# Changes to a nanobody against a TonB-dependent receptor

The target is a TonB-dependent receptor from a Porphyromonadaceae bacterium, possibly just one domain of it.

Target sequence: MKKILITGLFLLSMLQLSAQELAGAFKEGNDSISFAGNKVIFNLSDFSGLSNIKTGEGEFEQTGRYLLVHTNTYSGEKSSFEPSDATLKDSTVIKVVSNNHYVLPGILVELLNKSHKTIAGKVSDENGIVYVEKDPKIVHIKISALGYDEIEFPYNPQQDYLVSVVKKDIIENQTVAFKIDKPDEETLSILLLSDEFEAKNNLEKALEKLDKRAVKNNQLPKQLKKVYIPIYYR

Starting nanobody, numbered sequentially along the chain: EVQLQASGGGLVQPGGSLRLSCAASGIISRITMMSWYRQAPGKQREVVATIFSSGRITYQDSVEGRFTISRDMAKNTVYLQMNSLKPEDTAVYFCNALVKGDTYYDYWGQGTQVTVSS

Co-folded model of the target and the binder:
Amino acid sequence: MKKILITGLFLLSMLQLSAQELAGAFKEGNDSISFAGNKVIFNLSDFSGLSNIKTGEGEFEQTGRYLLVHTNTYSGEKSSFEPSDATLKDSTVIKVVSNNHYVLPGILVELLNKSHKTIAGKVSDENGIVYVEKDPKIVHIKISALGYDEIEFPYNPQQDYLVSVVKKDIIENQTVAFKIDKPDEETLSILLLSDEFEAKNNLEKALEKLDKRAVKNNQLPKQLKKVYIPIYYR
Amino acid sequence: EVQLQASGGGLVQPGGSLRLSCAASGIISRITMMSWYRQAPGKQREVVATIFSSGRITYQDSVEGRFTISRDMAKNTVYLQMNSLKPEDTAVYFCNALVKGDTYYDYWGQGTQVTVSS
């Protein structure tokens, strides 16, 4: 048998093996990514030193050592609100909690006009409560904070609100670029390159530029371990 | 005012099950959510599961898939079904209700001990 034929078969085997490696679930602590068919769900802590969880789901494509995730509308838990009848004549009461239902002090509640512009802001107290003077110029309420999923909803002056915010940076309708490596069958090495990637001309050159920037910034990948999650139906 | 009566704790082996109950009385029509909290020795009280008046449910990550919160509207009672119990689930469990009056008020039941030991 010729040396060239053996070398060619070996390269094809490595390419096929690499393409097959993006299946199943990988986890380490609170970090996770799961692949099923051409779909992916990820929850990855922020690589910038803040303890924010970046979350997204959608279809993925792989090009070399790069993973592109085209996120769609997130199907999991988002920030939400529960109205109750207003009791105070001159004030609206807003209670802010996390999705784990911890009271959230120091959260900015913005009051928006018809044009969605902020006309006032109030910060939640130590009980997570904001008192808002009723004003006919107020049309929307917005709650945003670093590391939380933002929520905005219509204001009704006859209602008070319980607002539950999710501690995730939910990425929707974006292309998220990762660098990946599989040193073995049980380990996925992953690094966030961009959470809003655009390539206008040369995809590979754009990704290599981001990769070089990550190296210059001493960004380190996460090492995730393959897991098997039993599914019980009742 | 709202009064909460929690019950159903006990001693169970790892992998076992318990069901906690929290009966609400008083001005219950103003309850916006009910939650189960727990506090292990030397630890801070943490939320375990919540049910909103709308019927929306949330869980702490460590109990999701093992614990189930449910509500009996006729009895004004919230349940926590705890399956596949682990030693780390050992704690005093407390019921909480968030009540909308002129502002939001928290009401607490007494604790019920859950012990998971071999």

All structures and binding effects described here come from computation, and none has been measured.

Round 1. Would Y104R, in the binder's CDR3, hurt its predicted grip on the target? Result: Yes, it would weaken it greatly. Y104 lies against target V93, K95, Y161 and L162 and hydrogen-bonds to the backbone of the last two. With arginine, no reliable binding pose emerges. A flexible, positive side chain probably substitutes poorly for a ring among these strand residues, especially beside target K95.

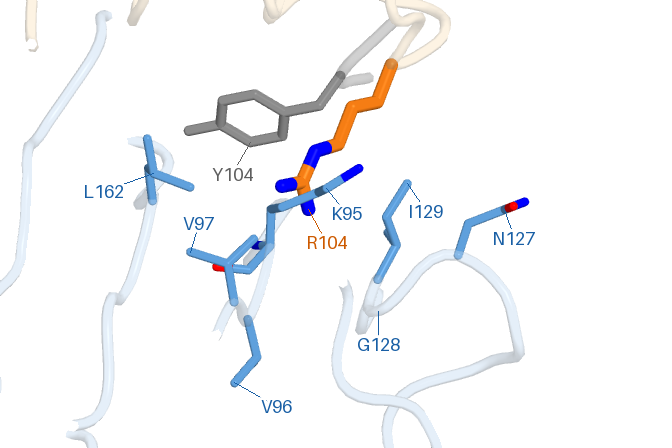
Y104R overlaid on the parent's pose near target K95, I129 and L162, with the old side chain gray, the new one orange and target residues blue. The close-ups each come from a single predicted structure, whose polar contacts are dashed; the text counts only contacts that most of the models share.

Round 2. Could you tell me whether Y104Q tends to improve or spoil modelled binding? Result: It tends to spoil it badly. Glutamine is neutral and can form hydrogen bonds, yet the complex again becomes uncertain. This suggests that the ring's packing matters more than polar groups do.

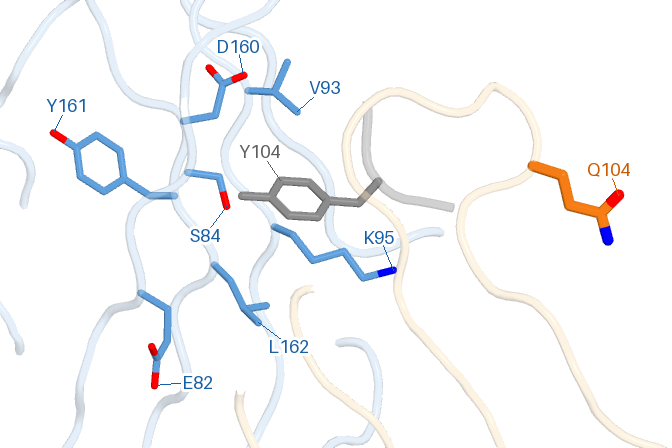
Y104Q overlaid on the parent's pose, with target V93, K95, Y161 and L162.

Round 3. Is D102G, also in CDR3, expected to enhance or reduce affinity? Result: It is expected to reduce it. D102 only grazes target T87, L88 and V93, but the glycine variant has no dependable pose. Such light contacts do not explain the loss; glycine may make the binder's loop too flexible.

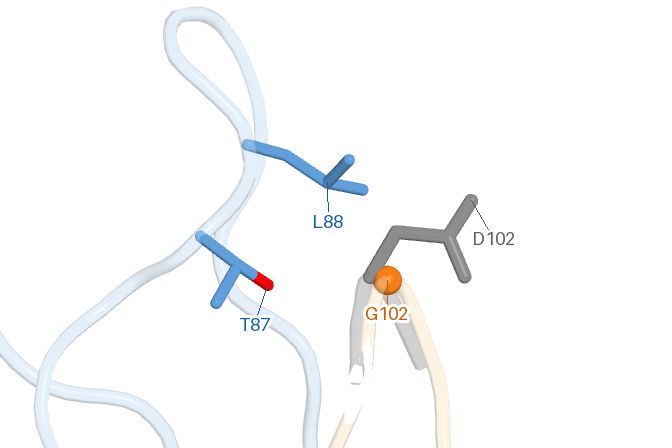
D102G beside target T87 and L88.

Round 4. How does F52D, in CDR2, change predicted affinity? Result: It probably lowers it sharply. F52 rests on target E82, H101 and L162, and with aspartate the binder cannot be placed reliably. Losing the ring and bringing a negative charge near target E82 may both contribute.

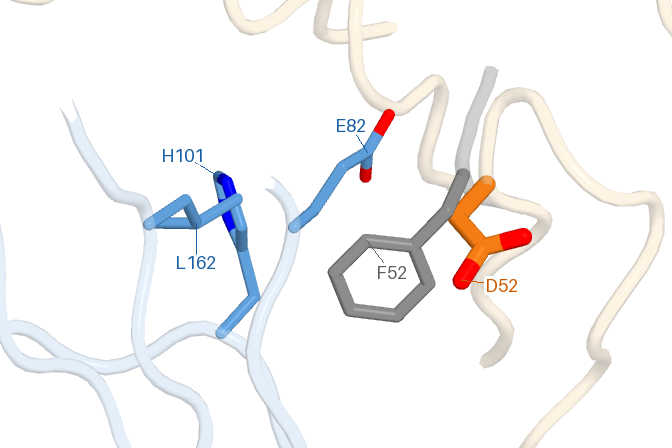
F52D among target E82, H101 and L162.

Round 5. Would Y104G loosen the binder's modelled hold? Result: Yes, severely. Glycine removes the whole side chain that covers target V93, K95, Y161 and L162, and no convincing pose remains. Since nothing is left to clash or repel, the missing ring is the likely cause.

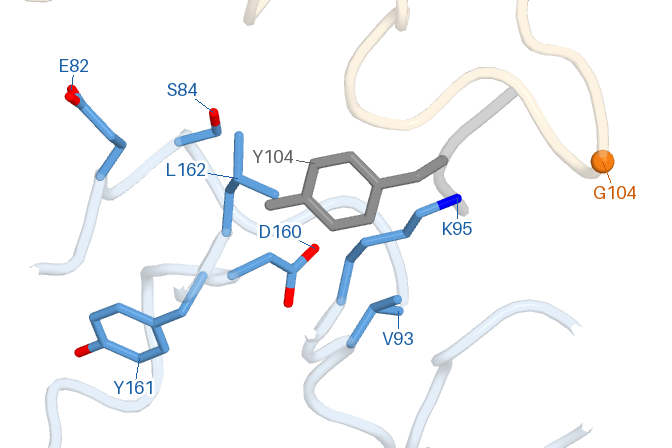
Y104G overlaid on the parent's pose, with target V93, K95, Y161 and L162.

Round 6. Does T103Y, in CDR3, tend to help or spoil predicted binding? Result: It tends to spoil it considerably. T103 both touches and hydrogen-bonds to target Y131, whereas the tyrosine variant settles into no clear pose. Tyrosine keeps a hydroxyl but holds it much farther out, on a ring that may be too bulky here.

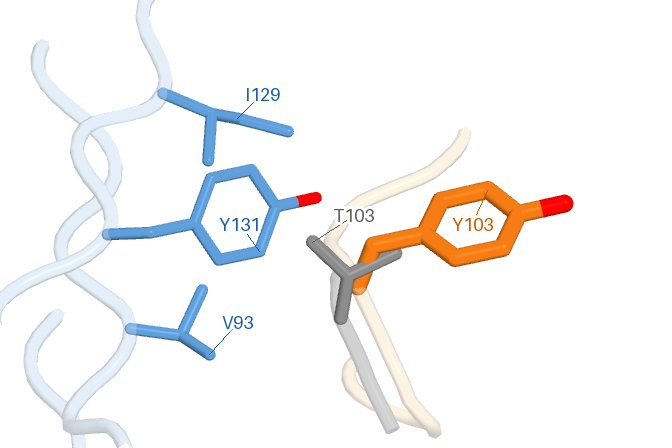
T103Y overlaid on the parent's pose near target V93, I129 and Y131.

Round 7. Is Y104W expected to be affinity-enhancing or affinity-reducing? Result: It is expected to be enhancing. Tryptophan keeps the packing on target V93, K95, Y161 and L162 and extends it to I94 and D160. Tyrosine's backbone hydrogen bonds disappear, as do binder K100's contact with target S84 and binder D106's salt bridge to target K95. The broader aromatic surface apparently outweighs these losses, and this variant becomes the parent sequence.

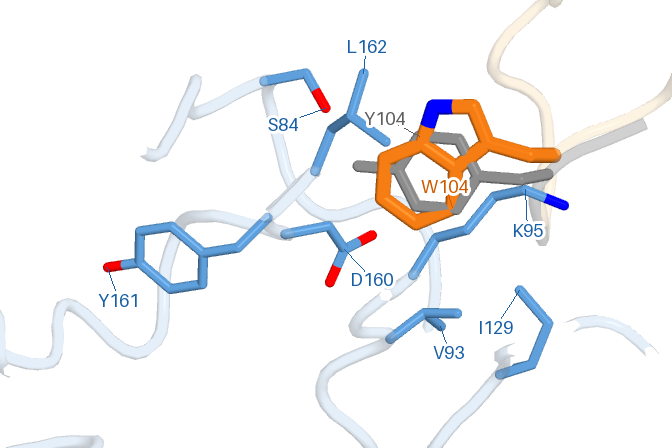
Y104W with target V93, K95, D160, Y161 and L162.

Round 8. What does T58D, in CDR2, do to computed affinity? Result: It probably lowers it a great deal. In the current parent sequence, T58 merely brushes target E77 and N99, yet aspartate leaves the pose unresolved. The lost contacts are too slight to explain this, though repulsion from target E77 might.

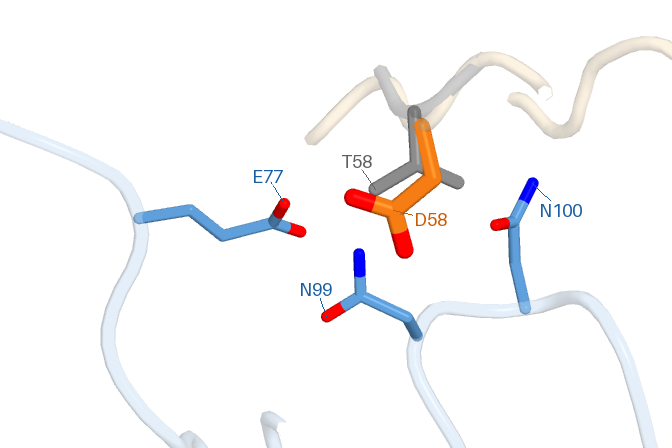
T58D overlaid on the parent's pose near target E77, N99 and N100.

Round 9. Would R56G, in CDR2, hurt the predicted grip? Result: Yes, it would weaken it greatly. R56 forms a salt bridge with target E77 and hydrogen bonds with target S80 and S164. Glycine can supply none of these side-chain interactions, and the model finds no trustworthy pose. A long, positive side chain seems well suited to this acidic, polar patch.

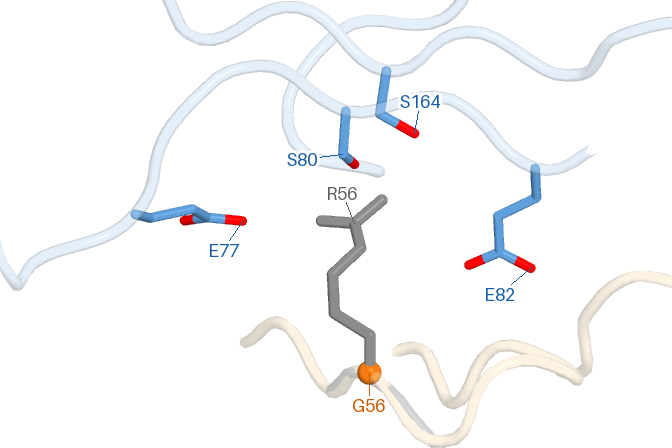
R56G overlaid on the parent's pose, with target E77, S80, E82 and S164.

Round 10. Could you tell me whether L98F, in CDR3, improves or spoils modelled binding? Result: It tends to spoil it. Phenylalanine keeps leucine's contacts with target K95 and L162 and adds V97, while binder Y37 and R45 gain hydrogen bonds to target N100 and Y102, respectively. However, binder F52 leaves target L162, and binder R56 loses its links to target E77 and S164. The larger ring may shift the binder at CDR2's expense.

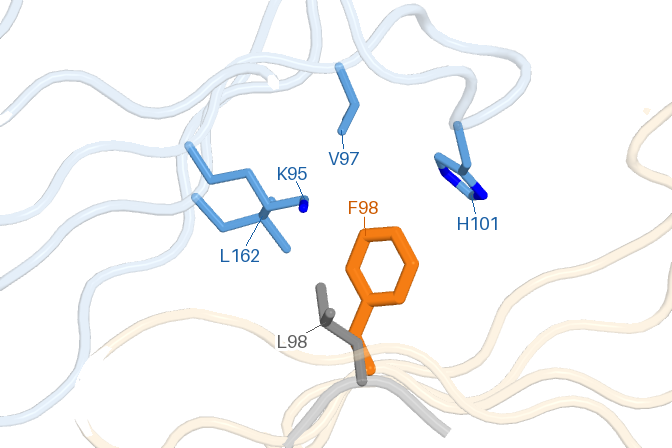
L98F with target K95, V97, H101 and L162.

Round 11. Is T32F, in CDR1, expected to enhance or reduce affinity? Result: It is expected to enhance it. Threonine hardly reaches target L162, while phenylalanine lies across target E82, P83, S84 and L162. Binder M33, Y37 and Q44 also gain packing on target L162, H101 and Y102, respectively. CDR2 gives up the contacts of F52 with target L162, S54 with target E82 and R56 with target E77. Covering an underused stretch of strand probably more than compensates, and the parent sequence now carries T32F+Y104W.

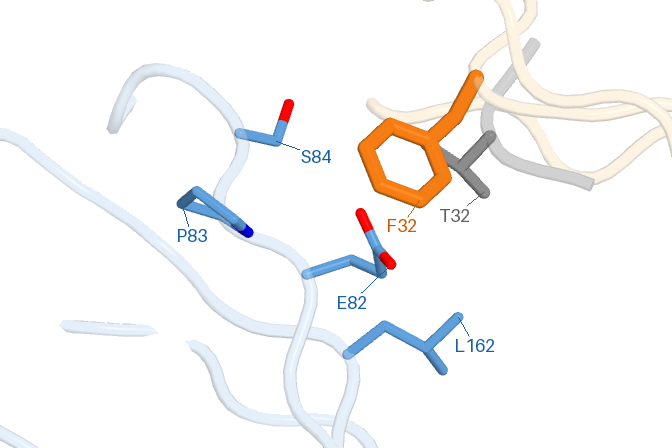
T32F with target E82, P83, S84 and L162.

Round 12. How does D102Y change predicted affinity? Result: It probably lowers it. D102 now rests on target L88. Tyrosine keeps that contact and adds a backbone hydrogen bond to target T87, while binder Y37 bonds to the backbone of target H101 and binder T103 packs against target Y131. These gains leave the decline unexplained. As glycine also fares worse, aspartate may support the loop's shape or charge balance.

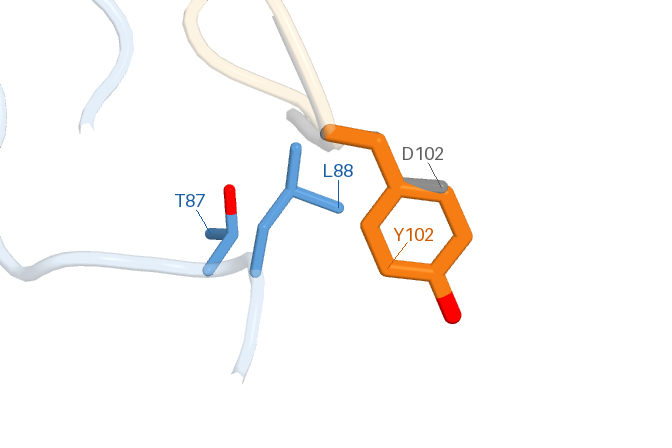
D102Y beside target T87 and L88.

Round 13. Would K100I, in CDR3, weaken the modelled hold? Result: Yes, drastically. K100 lies against target D160, forms a salt bridge with it and hydrogen-bonds to target T87. The isoleucine variant yields no credible pose, presumably because a shorter, uncharged side chain can make neither polar link.

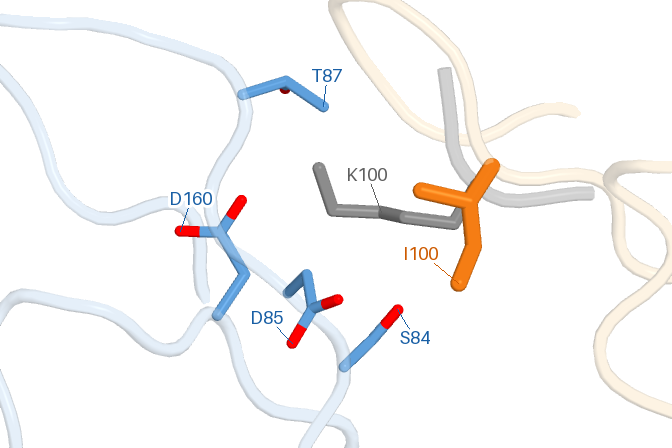
K100I overlaid on the parent's pose near target S84, D85, T87 and D160.

Round 14. Does M33F, in CDR1, tend to improve or spoil computed binding? Result: It tends to spoil it. Both side chains touch target H101 and L162, so the contacts offer no explanation. Flexible methionine may simply fit the space better than a rigid ring.

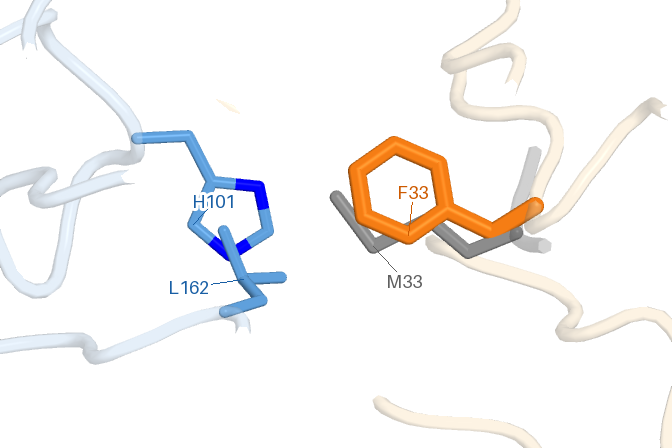
M33F with target H101 and L162.

Round 15. Is N96F, at the base of CDR3, expected to be affinity-enhancing or affinity-reducing? Result: It is expected to be enhancing. Asparagine has no lasting contact with the target, whereas phenylalanine packs against H101 in a target loop. The binder's framework also engages that loop more closely: Y37 touches target N100, V47 hydrogen-bonds to it through its own backbone, and R45 bonds to the backbone of target H101. Binder F32 loses target L162 and binder M33 loses target H101, but the ring seems to fill a useful gap, and the change is kept.

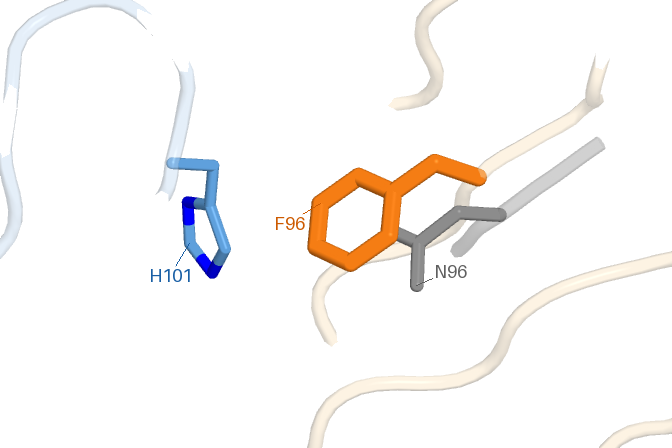
N96F beside target H101.

The best design overall is T32F+N96F+Y104W, which is predicted to bind far better than the starting nanobody and has a confidently modelled interface.

Final sequence: EVQLQASGGGLVQPGGSLRLSCAASGIISRIFMMSWYRQAPGKQREVVATIFSSGRITYQDSVEGRFTISRDMAKNTVYLQMNSLKPEDTAVYFCFALVKGDTWYDYWGQGTQVTVSS

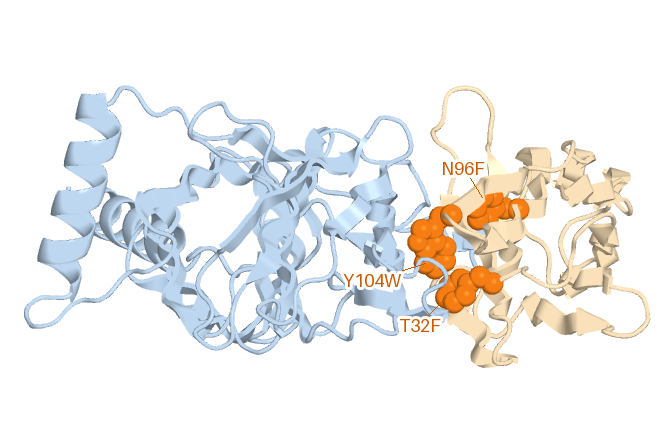
The final complex, with the target pale blue, the binder pale orange and side chains that differ from the start as orange spheres.

What does this target want from a binder? The predictions favor a large aromatic side chain at binder position 104, with tryptophan the best tried, spread over the target strands around V93, K95, Y161 and L162. They also favor phenylalanine at binder positions 32 and 52, near target E82, and at 96, where it joins framework residues Y37, Q44, R45 and V47 in holding the target's N100–Y102 loop. Positive side chains suit the acidic spots: in the final model, binder K100 pairs with target D160 and binder R56 with target E82. Binder T103 supplies a compact hydrogen-bonding partner for target Y131.

The predictions argue against losing the ring at binder position 104, removing the charge at 56 or 100, placing aspartate at 52 or 58, and replacing D102 with glycine or tyrosine. Aromatic rings appear to help where they enlarge an existing aromatic contact or reach unused surface, and are disfavored in place of binder M33, L98 and T103, which already meet the target.